Mutating a minibinder against the chaperone EcpD

The target is the chaperone protein EcpD from Enterobacteriaceae.

Target sequence: MRICTNGIRFFLLTFFGLFPLYSQADIVISGTRVIYPEGKSAVTVHLDNRGERPLLVQTWLDNGTENKSPDEIDAPFVITPPITRIDKDHGQTVRVIYTGGTLPQDRESLYWFNVLEVPPKDDSSASANKLQLAFRTRIKFIYRPRSLDGDLASALKKVKWNWGRNKKGYFFTVTNNSGYYLSMDKANIDIADKNYSINTEMLSPFGTAHFPIVASNGINIPEHGKINYSVVNDFGGLTTANVSL

Starting binder sequence: MTREEAEEIIEEFFKYAGVKSPKELLELMKKRGNPEYEEIIEIYISGNPNWILIVYSDGSAELRE

Structure prediction before any mutation:
Amino acid sequence: MRICTNGIRFFLLTFFGLFPLYSQADIVISGTRVIYPEGKSAVTVHLDNRGERPLLVQTWLDNGTENKSPDEIDAPFVITPPITRIDKDHGQTVRVIYTGGTLPQDRESLYWFNVLEVPPKDDSSASANKLQLAFRTRIKFIYRPRSLDGDLASALKKVKWNWGRNKKGYFFTVTNNSGYYLSMDKANIDIADKNYSINTEMLSPFGTAHFPIVASNGINIPEHGKINYSVVNDFGGLTTANVSL
Amino acid sequence: MTREEAEEIIEEFFKYAGVKSPKELLELMKKRGNPEYEEIIEIYISGNPNWILIVYSDGSAELRE
């Protein structure tokens, strides 16, 4: 069968020419979260442009209101440079400086670090539309007071898991008895010979949430088992834990 | 430009891109598989006034001036 090769090339070229959106999105943030330990004069975030074009890059912190403009956000940090051009195959280090506001000393404070990458206008973008696409990436930014002792692993030992049941099945009421944000990842429970997934969410310091046990409606689960779960650590890896109930 | 005119431009763009919704646009254009990166698309529409479509990381969208 010899007819497909030329048709495939022609189709791919036509498709590529019609979708300029496939140009690489292109700023790489070093790391998946930023930790600001109290007492640091600054922390840094490194950005690399691995795309095909120079980009205008804007950075800011938000306090969980992802739909507010940078001018509307009240965070006790200054970012420098707040706007920069990053050429193809170049990087930029951004510094974040705590300005000395009043933050809680018994818990972490959560912000989000934003990177907005705006490609330059070019003939294909201009001729296609009055539209300009920009890509925004948000990662967690965590201020950590000096008074928090221990580490993430010790914080996990303070998490309390309590059985609950409703019309949809079983769930856990999960209480974070630590001053750390717990970015819960995968969780499951082993009950006899069966394994059930648990739906998780991030736990705020001293917060409580409900974590449903998937596909647990219409069955009778003995309230014993082994929970296995993980949280995202400071380095973007996973710290694992288990709890026998 | 009116909200309705901005919506028509967006619909024409979606048709050009081969997507039916902001959520499909997000799935087409996401560059990362790691959920620790929240990825958001902003579409600036030039007019008088200008408009912006924001496609949030959960696939929901907001059109505003």

All structures and outcomes here come from computation, and none from laboratory measurement.

Q: What happens when the starting binder takes the mutations Leu25 to Tyr, Glu39 to Leu, Glu42 to Tyr and Tyr44 to Phe?

A: The result is a predicted gain, and this variant becomes the running best. In the binder's first strand, Leu39 rests against target Phe135, plausibly a better partner for a hydrocarbon than for an acid. Tyr42 trades a salt bridge with target Arg136 for a hydrogen bond, while packing against that residue, Leu116 and Ala134. Phe44 adds packing with target Gln132, and helical Tyr25 only grazes target Leu133. No mutation can be credited alone.

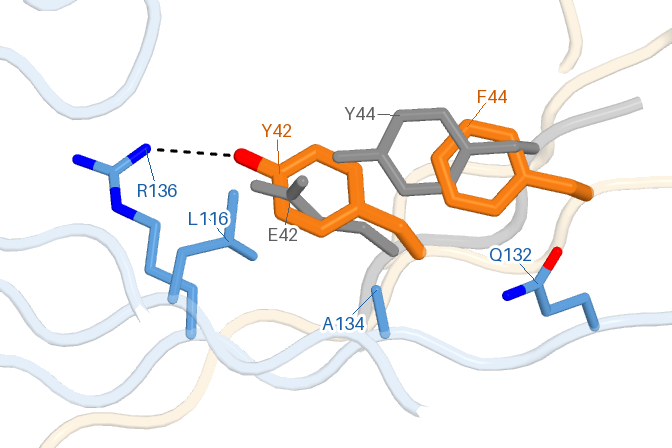
Glu42 to Tyr and Tyr44 to Phe, with old side chains gray, new ones orange, and target Leu116, Gln132, Ala134 and Arg136 blue. Dashes in these pictures mark polar contacts in a single prediction; the description keeps to bonds found in a majority of the models.

Q: With those kept, what comes of Leu28 to Lys, Arg32 to Lys and Gly33 to Leu?

A: The calculation favors this variant, making it the running best. In the second helix, Lys32 meets target Gln24, whereas arginine bonded to the backbone of target Leu21. Loop residue Leu33 brushes target Ala25 and Thr137, and position 28 still has no lasting contact. Binder Tyr16 and Met29 newly reach target Phe19 and Ser23 respectively, so the benefit may be partly indirect.

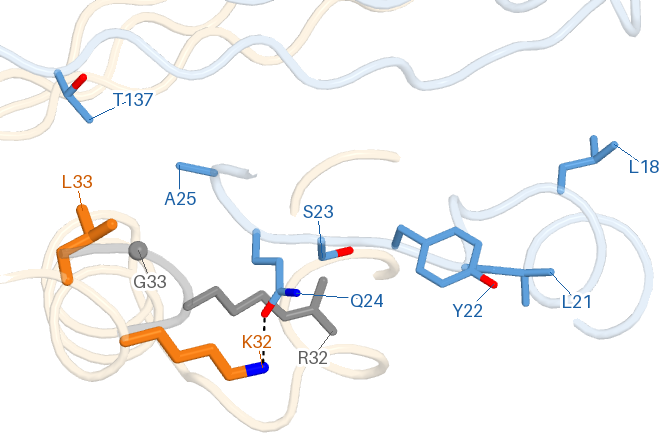
Arg32 to Lys and Gly33 to Leu, with target Leu21, Gln24, Ala25 and Thr137.

Q: How about Phe13 to Met, Met29 to Asn, Tyr42 to Ser and Tyr56 to Ser?

A: This is expected to be a weaker binder than the running best. In the first helix, Met13 keeps target Leu131 and finds Leu21, but gives up Phe19, Pro20 and Leu133. Ser42 retains only its backbone bond to target Ala134, Asn29 loses target Ser23, and Ser56 hardly reaches target Asn67. Removing these aromatic rings probably leaves the interface less well filled.

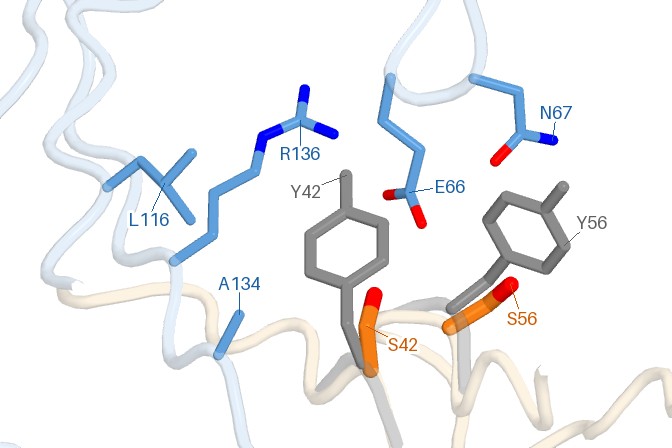
Tyr42 to Ser and Tyr56 to Ser, with target Asn67, Leu116, Ala134 and Arg136.

Q: What follows from Leu33 to Ile, Tyr37 to Trp, Ile41 to Leu and Ser57 to Ala?

A: The predicted effect is negative. Loop residue Trp37 adds target Val28 and moves its hydrogen bond from the backbone of target Ile29 to Gly31, while Leu41 adds target Leu133. However, Ile33 has no stable contact, Ala57 lacks the hydroxyl that bonded to target Glu66, and binder Tyr42 loses its bond to target Arg136. These losses may outweigh the extra packing.

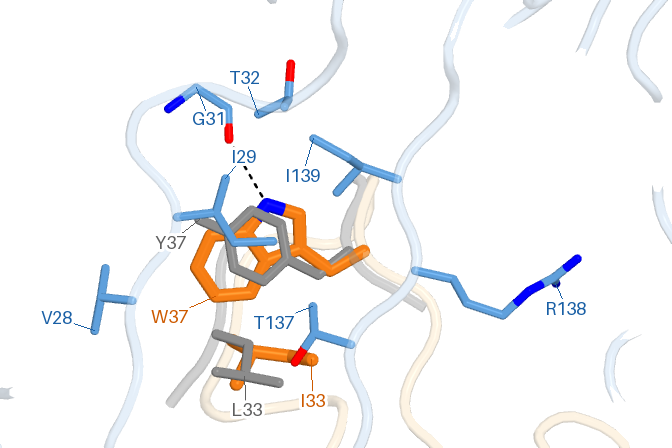
Tyr37 to Trp and Leu33 to Ile, with target Val28, Ile29, Gly31 and Thr137.

Q: How does the binder fare with Tyr16 to Leu, Tyr25 to Trp and Glu38 to Arg?

A: It suffers a large predicted loss. Strand residue Glu38 formed a salt bridge with target Arg138; arginine keeps the backbone pairing but sets positive charge beside positive charge, a likely cost. Leu16 exchanges the target's Phe16 and Phe19 rings for Leu12, and Trp25 settles against target Leu133.

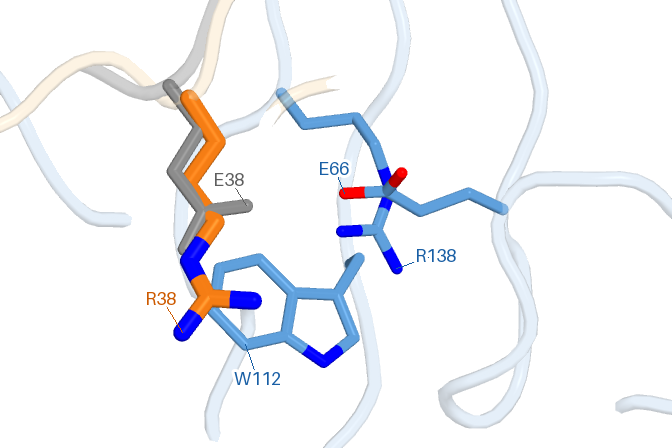
Glu38 to Arg, with target Glu66, Trp112 and Arg138.

Q: What about Tyr16 to Phe, Glu36 to Asp and Tyr42 to Pro?

A: The calculation strongly disfavors them. Loop residue Asp36 keeps the salt bridge to target Arg33 and adds one to Lys140, though it leaves Thr32. Phe16 slips off target Phe16 and Phe19. Pro42 retains a backbone bond to target Ala134 but loses Leu116 and Arg136. Proline lacks a backbone NH and generally suits paired strands poorly, which may contribute.

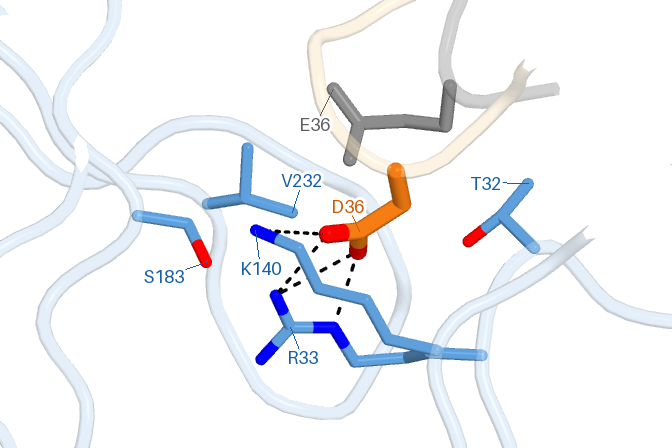
Glu36 to Asp, with target Thr32, Arg33, Lys140 and Val232.

Q: Where do Tyr37 to Ile, Tyr56 to Arg and Ser57 to Arg lead?

A: Predicted binding is about unchanged, so the running best stays. Ile37 loses target Ile29 but still lies against Thr137 and Ile139. Arg56 hydrogen-bonds to target Asn67, and Arg57 forms a salt bridge with target Glu66 while approaching the like-charged Arg138. The advantages and costs may cancel.

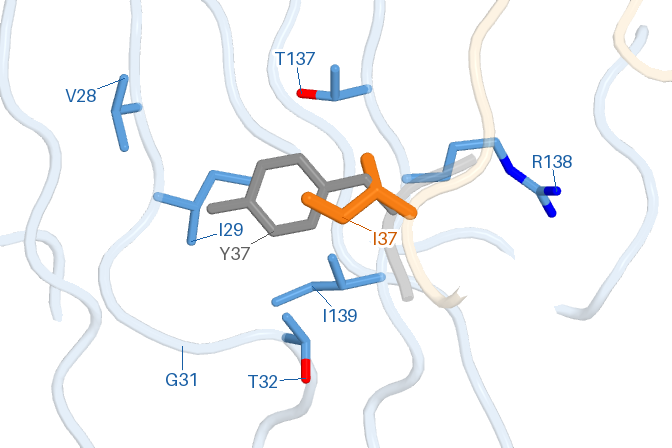
Tyr37 to Ile, with target Ile29, Thr32, Thr137 and Ile139.

Q: What is the effect of Glu12 to Pro, Tyr37 to Gln and Ser46 to Ala?

A: The predicted effect is roughly neutral. Gln37 also keeps target Thr137 and Ile139 without Ile29, suggesting that the tyrosine's hydrogen bond is dispensable. Position 12 remains at the fringe. Ala46 keeps its backbone pairing with target Lys130 and extends it to Asn129.

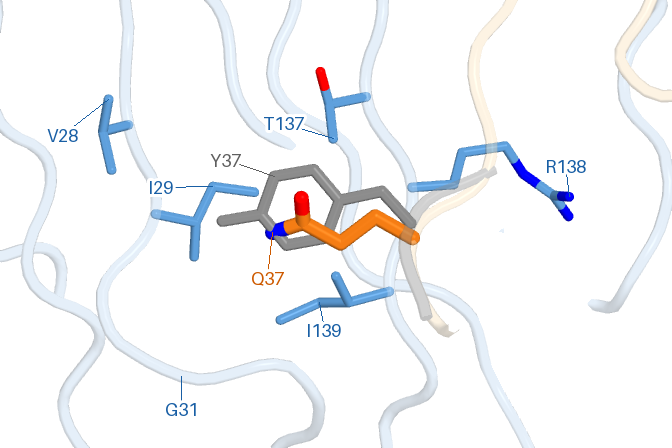
Tyr37 to Gln, with target Ile29, Thr137 and Ile139.

Q: And Phe13 to His, Leu39 to Ile and Ser46 to Thr?

A: Together they are predicted to impair binding. The smaller, more polar His13 holds only target Leu131 from the hydrophobic patch that phenylalanine covered. Ile39, branched nearer the backbone than leucine, merely skims target Phe135. Thr46 preserves the backbone bond to target Lys130, so reduced nonpolar packing seems the likelier cause.

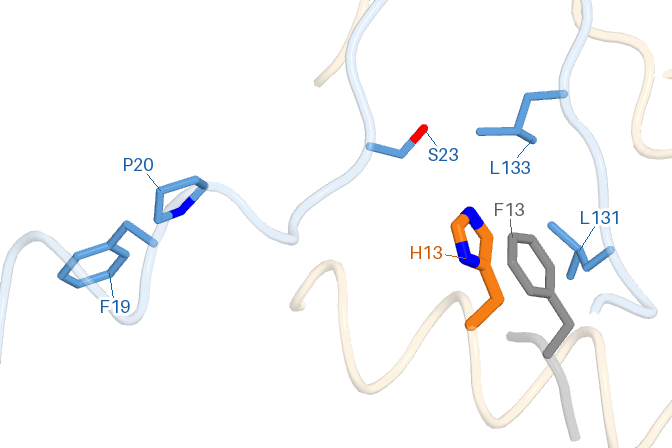
Phe13 to His, with target Phe19, Pro20, Leu131 and Leu133.

Q: What do Ile9 to Phe, Lys32 to Ser, Glu36 to Gln and Leu39 to Phe do?

A: They bring a large predicted loss, and the binder shifts on the target. Neutral Gln36 hydrogen-bonds to target Thr32 and Gly236 but forfeits the Arg33 salt bridge. Phe39 moves from target Phe135 to Thr137, neither Phe9 nor Ser32 holds a contact, and binder Phe13 loses much of its patch. The movement makes individual causes hard to separate.

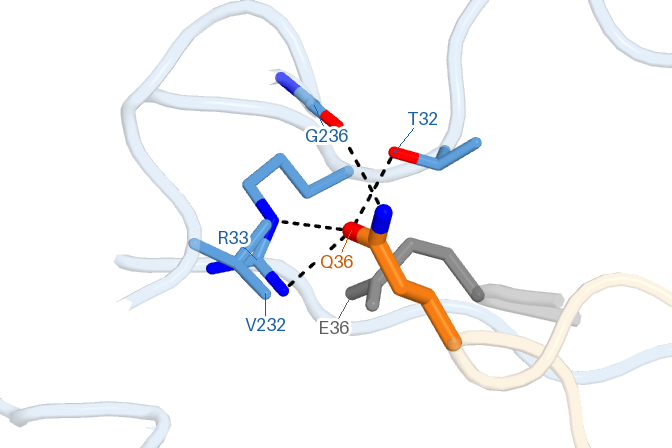
Glu36 to Gln, with target Thr32, Arg33, Val232 and Gly236.

Q: How does a variant with Glu36 to Trp, Ile41 to Arg and Phe44 to Ser compare?

A: It is expected to be a much weaker binder. Trp36 still touches target Thr32 and Val232 but cannot form a salt bridge with Arg33. Arg41 brings charge to the target's nonpolar Leu133 and Phe135, and Ser44 keeps only the backbone bond to target Gln132. Each change could be costly.

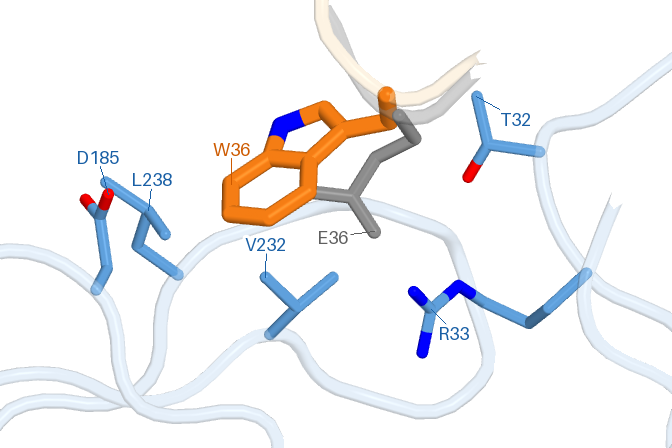
Glu36 to Trp, with target Thr32, Arg33, Asp185 and Val232.

Q: What results from Leu33 to Glu, Leu39 to Ile and Ile40 to Val?

A: This variant is disfavored by the calculation. Glu33 gains a hydrogen bond to the backbone of target Ala25, but Ile39 again loosens contact with target Phe135. The shorter Val40 keeps target Arg136 while losing Glu66 and Arg138. Side-chain shape and reach appear to matter along this strand.

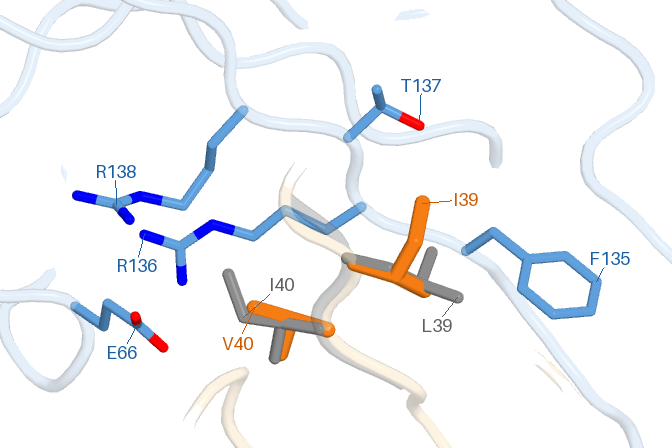
Ile40 to Val and Leu39 to Ile, with target Glu66, Phe135, Arg136 and Arg138.

Q: What if the mutations are Tyr16 to Glu, Leu33 to Ile and Tyr42 to Phe?

A: A predicted loss follows. Charged Glu16 leaves the target's hydrophobic Phe16 and Phe19, while Ile33 reaches target Phe135. Phe42 keeps target Leu116 and Ala134 but, lacking a hydroxyl, no longer engages Arg136. Either tyrosine's removal could explain the result.

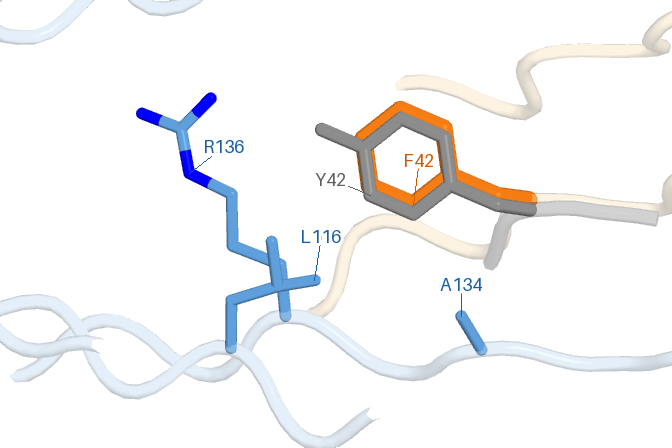
Tyr42 to Phe, with target Leu116, Ala134 and Arg136.

Q: How do Glu36 to Met, Phe44 to Gly, Ile45 to Glu and Tyr56 to Arg turn out?

A: The predicted effect is strongly negative, and the binder sits differently. Met36 abandons target Thr32, Arg33 and Val232 for Phe135. Gly44 pairs with target Lys130 instead of Gln132, Glu45 stays peripheral, and Arg56 loses target Asn67. Removing a charged anchor and adding a flexible glycine may let the strand slide.

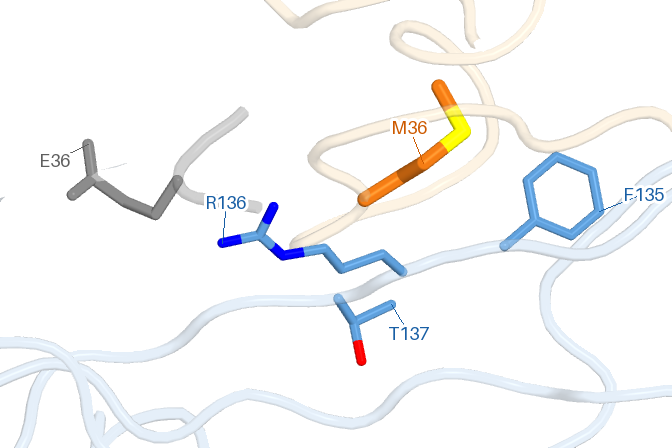
Glu36 to Met, with the old binder laid onto the new pose beside target Phe135, Arg136 and Thr137.

Q: What comes of Glu12 to Gln, Tyr37 to Gln, Glu38 to Ile and Ile43 to Met?

A: The calculation finds little difference from the running best. Gln12 meets target Phe19, Gln37 keeps target Thr137 and Ile139, and Met43 covers target Leu131 and Leu133 as isoleucine did. Ile38 trades the salt bridge with target Arg138 for packing and removes a negative charge near target Glu66. That bridge therefore seems replaceable.

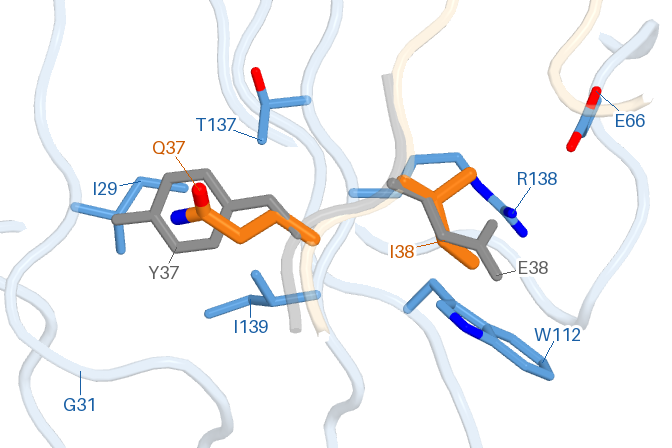
Tyr37 to Gln and Glu38 to Ile, with target Glu66, Trp112, Thr137, Arg138 and Ile139.

Q: What happens with Glu12 to Asp, Glu36 to Phe, Ile40 to Met and Ile43 to His?

A: They are predicted to impair binding severely. The binder cannot be placed reliably, so its new contacts are unknown. Phe36 cannot make glutamate's salt bridge to target Arg33, and His43 puts a polar group where isoleucine met target Leu131 and Leu133, but these explanations are conjecture.

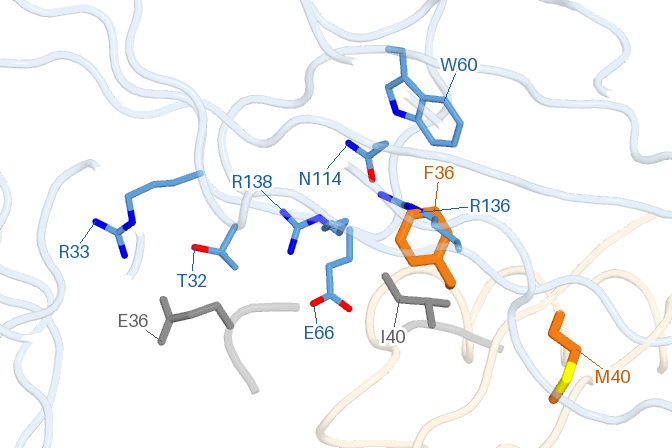
Ile40 to Met and Glu36 to Phe, with the variant laid onto the earlier design's pose beside target Thr32, Arg33, Arg136 and Arg138.

The best design overall is the second variant, which is predicted to bind more strongly than the starting binder. It carries Leu25 to Tyr, Leu28 to Lys, Arg32 to Lys, Gly33 to Leu, Glu39 to Leu, Glu42 to Tyr and Tyr44 to Phe.

Final sequence: MTREEAEEIIEEFFKYAGVKSPKEYLEKMKKKLNPEYELIIYIFISGNPNWILIVYSDGSAELRE

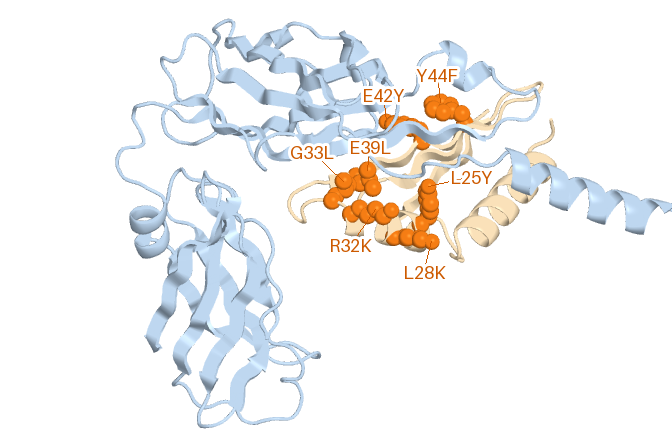
The final complex, with the target pale blue, the binder pale orange and side chains that differ from the start as orange spheres.

Because mutations always come in groups here, preferences at single positions are inferences. The predictions favor a binder whose residues 38 to 46 pair, backbone to backbone, with the target from Arg138 to Lys130. Along that stretch they favor leucine at 39 and a nonpolar residue at 41 against target Phe135, isoleucine at 40, tyrosine at 42 reaching target Leu116 and Arg136, isoleucine or methionine at 43, and phenylalanine at 44. Beyond it, they favor binder Phe13 and Tyr16 on the hydrophobic surface around target Phe19, and binder Glu36 beside target Arg33. Every variant replacing that glutamate, even with aspartate, shows a large predicted loss.

Binder position 37 appears to tolerate isoleucine or glutamine, and position 38 isoleucine. The predictions argue against positive charge at 38 or 41, proline or glycine within the pairing strand, and smaller or more polar replacements for the side chains that cover the target's hydrophobic patches.